# Mutating a helical minibinder against a pentapeptide repeat protein

The starting design was a 65-residue minibinder that laid two helices across a surface, formed mostly by loops, of a pentapeptide repeat protein from Pseudonocardiaceae. The structures and binding effects described here were all predicted by computation, and none was measured.

Target sequence: MTMSSGTRSAWTPVVWPPDEAAAATLREWIEGDVEQDFYGLDLDFSRSDLSGGDLLETWLSRSRFTNTVLRDTTLVRTHLEEADFTGADLDGANLARAEGREAVFRNARLHGANLTASKFRHADFTGADLTAATFGDATFSNATFAGAKLTDVTADKVTLRAAVLDSAEVTGFTGSVIGPISVIYRGERTLLDDEDLEQWFAARGASVTRFHAERETRR

Starting binder sequence: MYSEKQKRLLRIMKPIEKEQKYLKKKYEESKNNDDDDDDIEDFISSYDILASKYESYLPLFREAR

The binder's first helix ran from the target's Glu28, past Tyr39 and Leu41, to a charged patch comprising Arg62, Glu82 and Glu102. Aspartates in the binder's connecting loop and second helix met the target's Arg101, Lys119 and Arg121. That helix then returned across the target's Trp59 towards Asp37. Each round introduced one binder mutation into the best design so far.

## Round 1: Glu19→Phe

The Glu19→Phe variant's predicted affinity for the target was roughly maintained. In the first helix, the glutamate had touched the target's Leu41, hydrogen-bonded to Ser61 and formed a salt bridge with Arg62. Phenylalanine lay against these residues and also Trp59 and Glu81, but the binder shifted, losing polar links to the target's Glu82 and Arg121. Broader packing may have offset the lost polar bonds. The mutation was not kept.

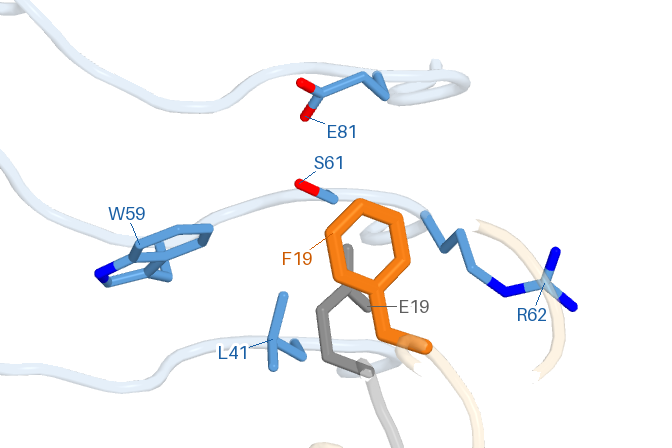
Glu19→Phe, with the old side chain in gray, the new one in orange, and the target's Leu41, Trp59, Ser61, Arg62 and Glu81 in blue. Here and below, any dashes link polar atoms that lie close in one sampled model; the text follows the consensus of the predictions, so the two can differ.

## Round 2: Tyr22→Asp

For Tyr22→Asp, the computed binding outlook was negative. The first-helix tyrosine had rested against the target's Arg62 and Glu82 and hydrogen-bonded to the latter. Aspartate offered only a salt bridge to Arg62, which apparently could not replace the broad surface of an aromatic ring. Tyrosine was retained.

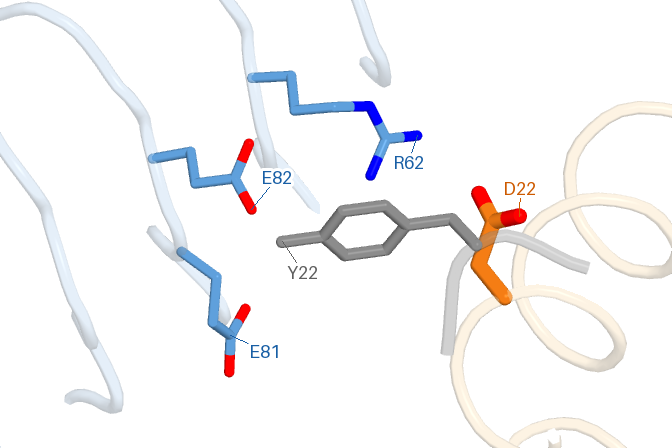
Tyr22→Asp beside the target's Arg62, Glu81 and Glu82.

## Round 3: Lys26→Asn

With Lys26→Asn, the target was expected to be held about as tightly as before. Late in the first helix, the lysine had formed salt bridges with the target's Glu82 and Glu102 while lying near the like-charged Arg101. Asparagine made no stable contact, so attraction and repulsion disappeared together and may have cancelled. The starting design remained in place.

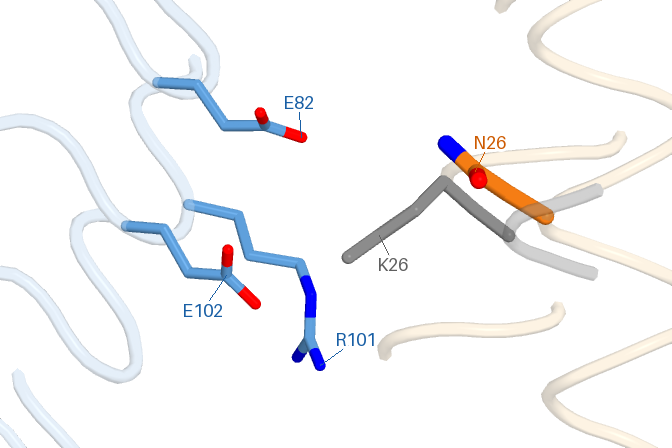
Lys26→Asn with the target's Glu82, Arg101 and Glu102.

## Round 4: Lys53→Met

The modelled affinity of the Lys53→Met variant decreased. This second-helix position exchanged a salt bridge to the target's Asp37 for nonpolar contact with Tyr39, and the binder's Arg8 lost its packing against the target's Glu28. The charge pair seemed to be worth more than the hydrophobic contact, and lysine stayed.

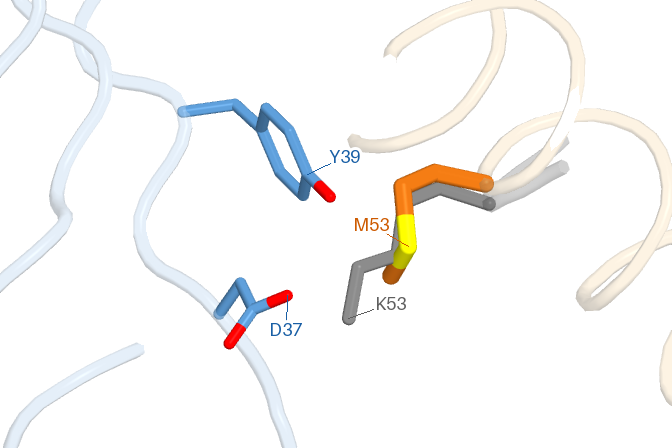
Lys53→Met near the target's Asp37 and Tyr39.

## Round 5: Phe43→Leu

The predicted binding outlook for Phe43→Leu was neutral. From the second helix, phenylalanine had leaned against the target's Arg101, whereas the smaller leucine found no lasting partner. Aromatic rings often pair well with arginine, but this contact appeared to contribute little. The mutation was not carried forward.

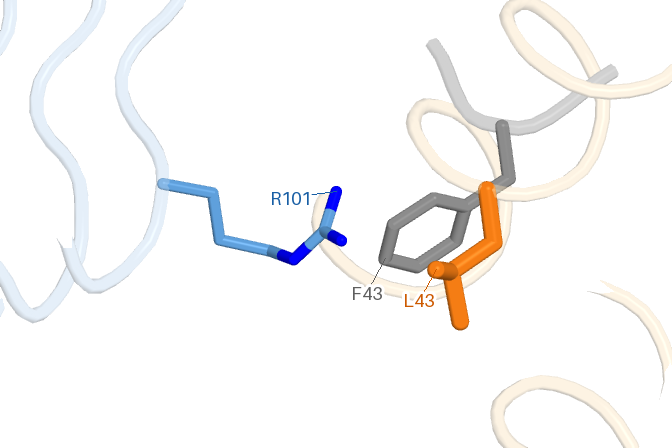
Phe43→Leu and the target's Arg101.

## Round 6: Ile12→Met

Were Ile12→Met adopted, the target was predicted to be held about equally tightly. Isoleucine, in the first helix, had contacted the target's Gln36 and Tyr39, and methionine kept only Gln36. The binder's Pro15 now met the target's Tyr39 and its Glu19 reached Trp59, perhaps compensating. Isoleucine was left in place.

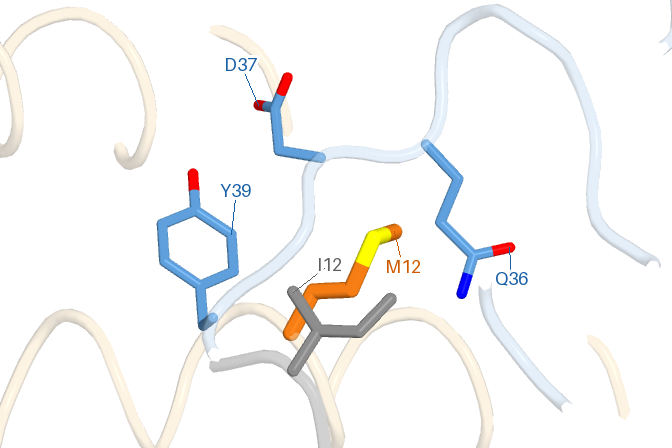
Ile12→Met alongside the target's Gln36, Asp37 and Tyr39.

## Round 7: Ser30→Asn

The Ser30→Asn variant's computed affinity was essentially unchanged. Neither residue engaged the target consistently from this site near the end of the first helix, which probably explains why exchanging small polar side chains mattered so little. Serine was kept.

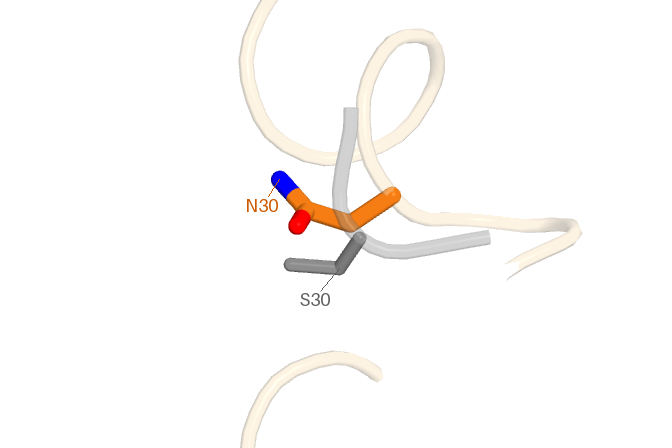
Ser30→Asn, with no target residue near enough to be drawn.

## Round 8: Ile12→Ser

For Ile12→Ser, the modelled outlook for binding was neutral. Serine only grazed the target's Gln36, Asp37 and Tyr39, giving up the isoleucine's packing. The binder's Pro15 again took up contact with the target's Tyr39, and its Arg8 gained a backbone hydrogen bond with the target's Gln36. Together with the methionine result, this suggested a tolerant position whose neighbours could cover for it. The mutation was set aside.

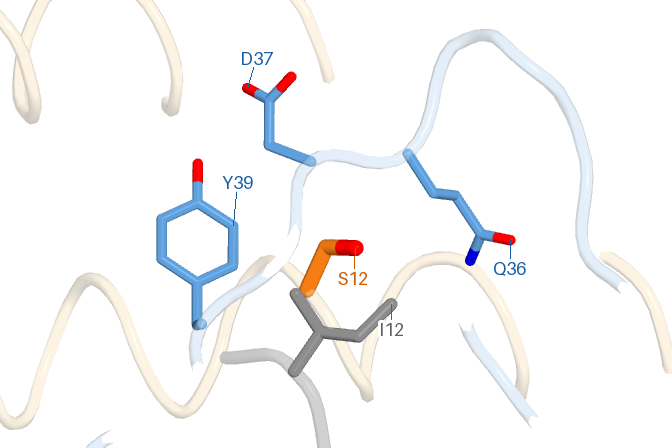
Ile12→Ser next to the target's Gln36, Asp37 and Tyr39.

## Round 9: Lys26→Tyr

With Lys26→Tyr, the target was expected to be held more weakly. Tyrosine lay against the target's Arg101 but forfeited the salt bridges to Glu82 and Glu102. Asparagine had lost the same bridges without evident cost, so their removal alone was not a sufficient explanation. The bulky ring may have been harder to accommodate among these charged side chains. Lysine was retained.

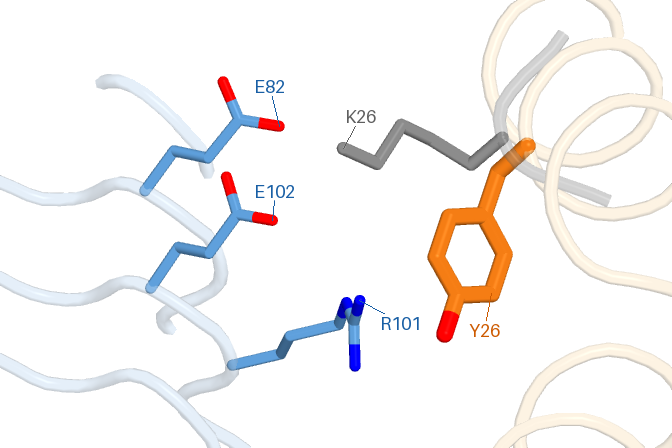
Lys26→Tyr shown with the target's Glu82, Arg101 and Glu102.

## Round 10: Leu23→Phe

The Leu23→Phe variant's predicted affinity increased. Leucine had made no persistent contact from the first helix, whereas phenylalanine reached the target's Trp59 and Glu81. Nearby, the binder's Glu19 settled against the target's Trp59, and its Tyr22 against Glu81. The larger, flat side chain probably filled unused space beside the tryptophan while preserving the surrounding polar bonds. This variant became the best design so far.

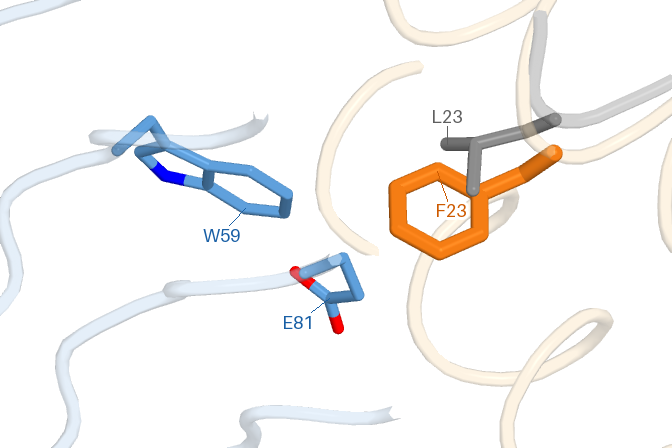
Leu23→Phe beside the target's Trp59 and Glu81.

## Round 11: Ile16→Tyr

The computed binding outlook for Ile16→Tyr was strongly negative. Isoleucine, midway along the first helix, had sat against the target's Tyr39. With tyrosine, the binder could not be placed reliably on the target, so the new contacts were unknown. One possibility is that the site lacked room for a long aromatic side chain. The mutation was discarded.

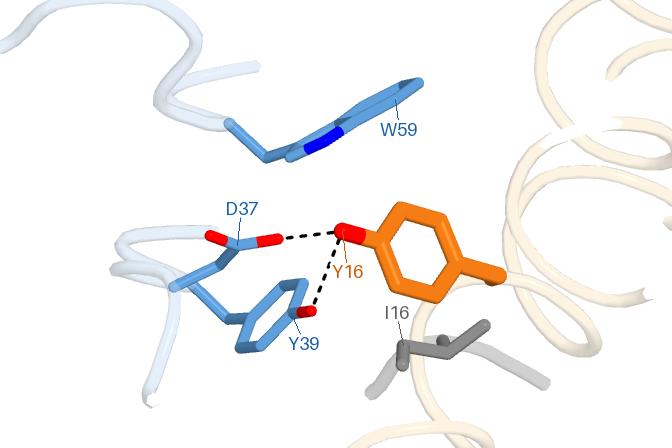
Ile16→Tyr with the target's Asp37, Tyr39 and Trp59.

## Round 12: Tyr22→Phe

Were Tyr22→Phe adopted, the predicted hold on the target would be much the same. Removing the hydroxyl eliminated the hydrogen bond to the target's Glu82, but the ring still contacted Arg62, Glu81 and Glu82. Set beside the aspartate result, this implied that the ring supplied most of the position's value. Tyrosine stayed.

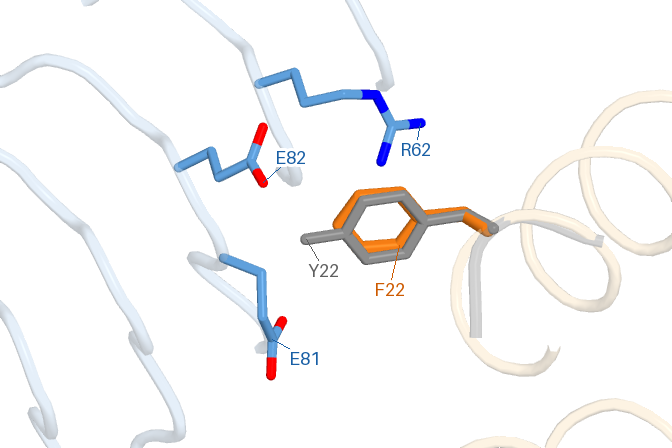
Tyr22→Phe near the target's Arg62, Glu81 and Glu82.

## Round 13: Ser46→Ile

The modelled affinity of the Ser46→Ile variant fell sharply. In the best design so far, this second-helix serine only brushed the target's Trp59, His79, Glu81 and Glu99. Isoleucine made fuller contact with Trp59 and His79, while the binder's Tyr22 lost contact with the target's Glu81. A branched hydrocarbon may have crowded the site or shielded polar groups from water without offering a hydrogen bond in return. The mutation was rejected.

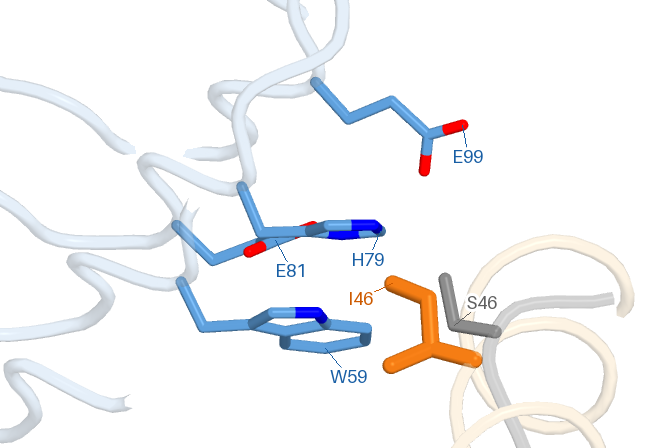
Ser46→Ile among the target's Trp59, His79, Glu81 and Glu99.

## Round 14: Phe23→Asp

For Phe23→Asp, the predicted binding outlook was markedly negative. Aspartate lost the ring's contacts with the target's Trp59 and Glu81 and established none of its own, and the binder's Tyr22 also parted from Glu81. Bringing a negative charge towards that glutamate may have compounded the loss of packing. Phenylalanine was retained.

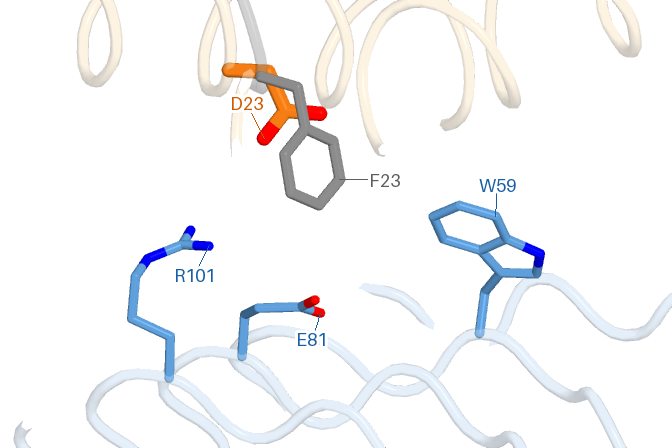
Phe23→Asp with the target's Trp59, Glu81 and Arg101.

## Round 15: Tyr22→Arg

With Tyr22→Arg, the target was expected to be held far more weakly. Arginine gave up the tyrosine's contacts with the target's Glu81 and Glu82 and lay against the like-charged Arg62. The binder also lost the salt bridge from its Lys18 to Asp42 and the hydrogen bond from its Glu19 to Ser61, although its Lys26 gained a bridge to Glu81. Repulsion plausibly unsettled the neighbouring polar network, and the mutation was dropped.

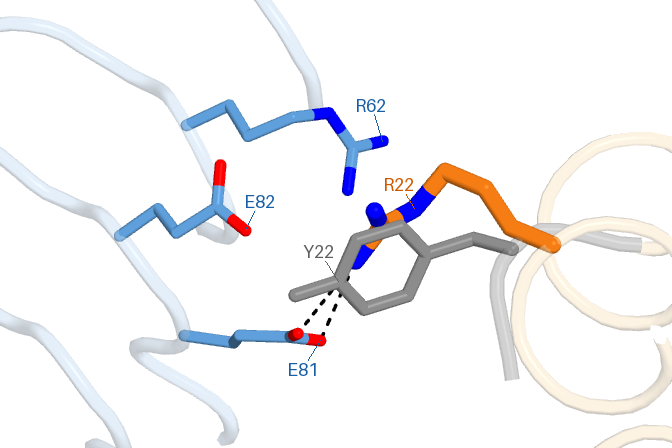
Tyr22→Arg alongside the target's Arg62, Glu81 and Glu82.

## Round 16: Asp38→Met

The Asp38→Met variant's computed affinity decreased. Near the start of the second helix, both side chains made only glancing contact with the target's Arg121, so direct contacts did not explain the result. A longer-range attraction between aspartate and this basic region may have been lost. Aspartate was kept.

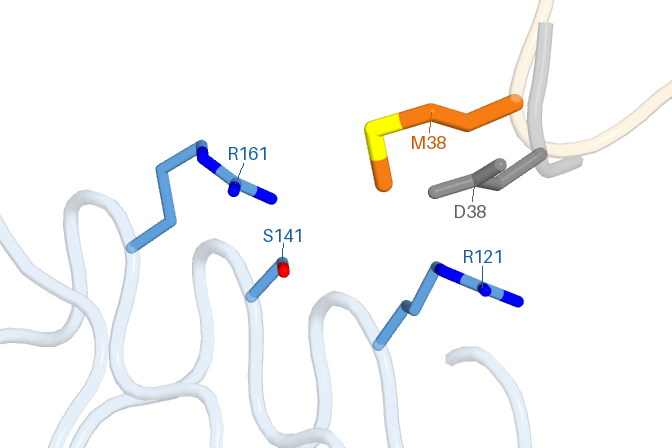
Asp38→Met and the target's Arg121, Ser141 and Arg161.

## Round 17: Glu19→Arg

The modelled binding outlook for Glu19→Arg was severely negative. Glutamate had rested against the target's Leu41 and Trp59 while bonding to Ser61 and Arg62. The arginine variant yielded no dependable arrangement of the complex. Because uncharged phenylalanine had been tolerated here in the starting design, a positive charge facing the target's Arg62 was a likelier cause than loss of the salt bridge alone. Glutamate remained.

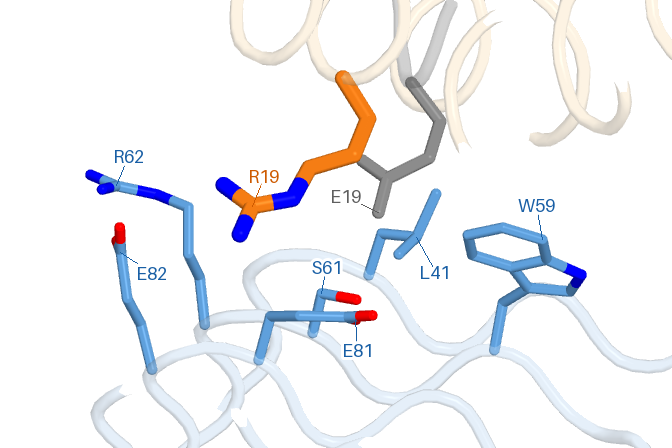
Glu19→Arg with the target's Leu41, Trp59, Ser61, Arg62, Glu81 and Glu82.

## Round 18: Ser46→Asn

With Ser46→Asn, the target was predicted to be held more tightly. Where serine had only skimmed the surface, asparagine lay against the target's Trp59 and hydrogen-bonded to Glu99. Farther along the helix, the binder's Tyr57 gained a hydrogen bond to the target's Asp37. Isoleucine had also reached the tryptophan, so the benefit probably came from the amide's shape and its ability to donate a hydrogen bond. The mutation was adopted.

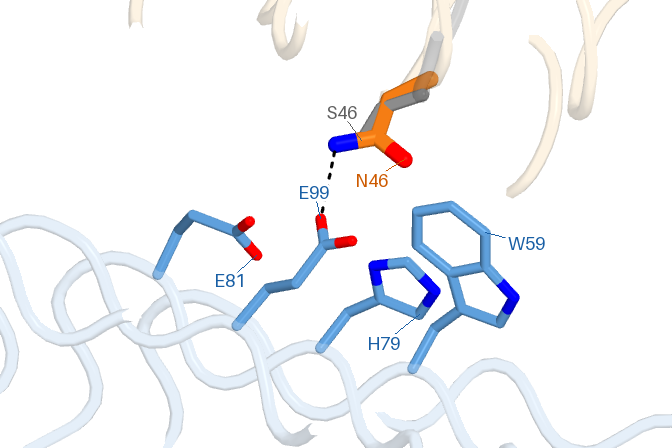
Ser46→Asn beside the target's Trp59, His79, Glu81 and Glu99.

## The final design: Leu23→Phe/Ser46→Asn

The best design overall carried Leu23→Phe/Ser46→Asn. Its predicted binding was far better than that of the starting design, and its interface was modelled with confidence. The mutations, one on each helix, converged on the target's Trp59.

Final binder sequence: MYSEKQKRLLRIMKPIEKEQKYFKKKYEESKNNDDDDDDIEDFISNYDILASKYESYLPLFREAR

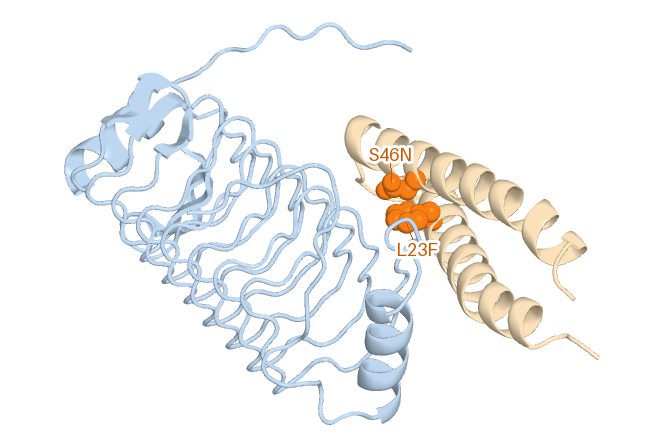
The final complex, with the target in pale blue, the binder in pale orange and the Leu23→Phe/Ser46→Asn side chains as orange spheres.

## What the target wants from a binder

The predictions favoured a binder that enclosed the target's Trp59 while satisfying the polar residues around it. That meant phenylalanine at binder position 23 and a compact hydrogen-bond donor, asparagine, at position 46. Position 22 needed an aromatic ring against the target's Arg62, Glu81 and Glu82, with the hydroxyl optional. Position 19 accepted glutamate or phenylalanine, and isoleucine suited position 16, against the target's Tyr39.

Towards the edges, the predictions preferred complementary charges to methionine: lysine at binder position 53, opposite the target's Asp37, and aspartate at 38, near the target's Arg121. Binder positions 12, 30 and 43 tolerated the replacements tried, and 26 accepted asparagine but not tyrosine.

The changes most strongly disfavoured were a positive charge at binder position 19 or 22, beside the target's Arg62, an acid at 23, a bulky ring at 16 and a branched hydrophobic side chain at 46. Added contact improved predicted binding only where the side chain appeared to suit both the space and the polarity of its site.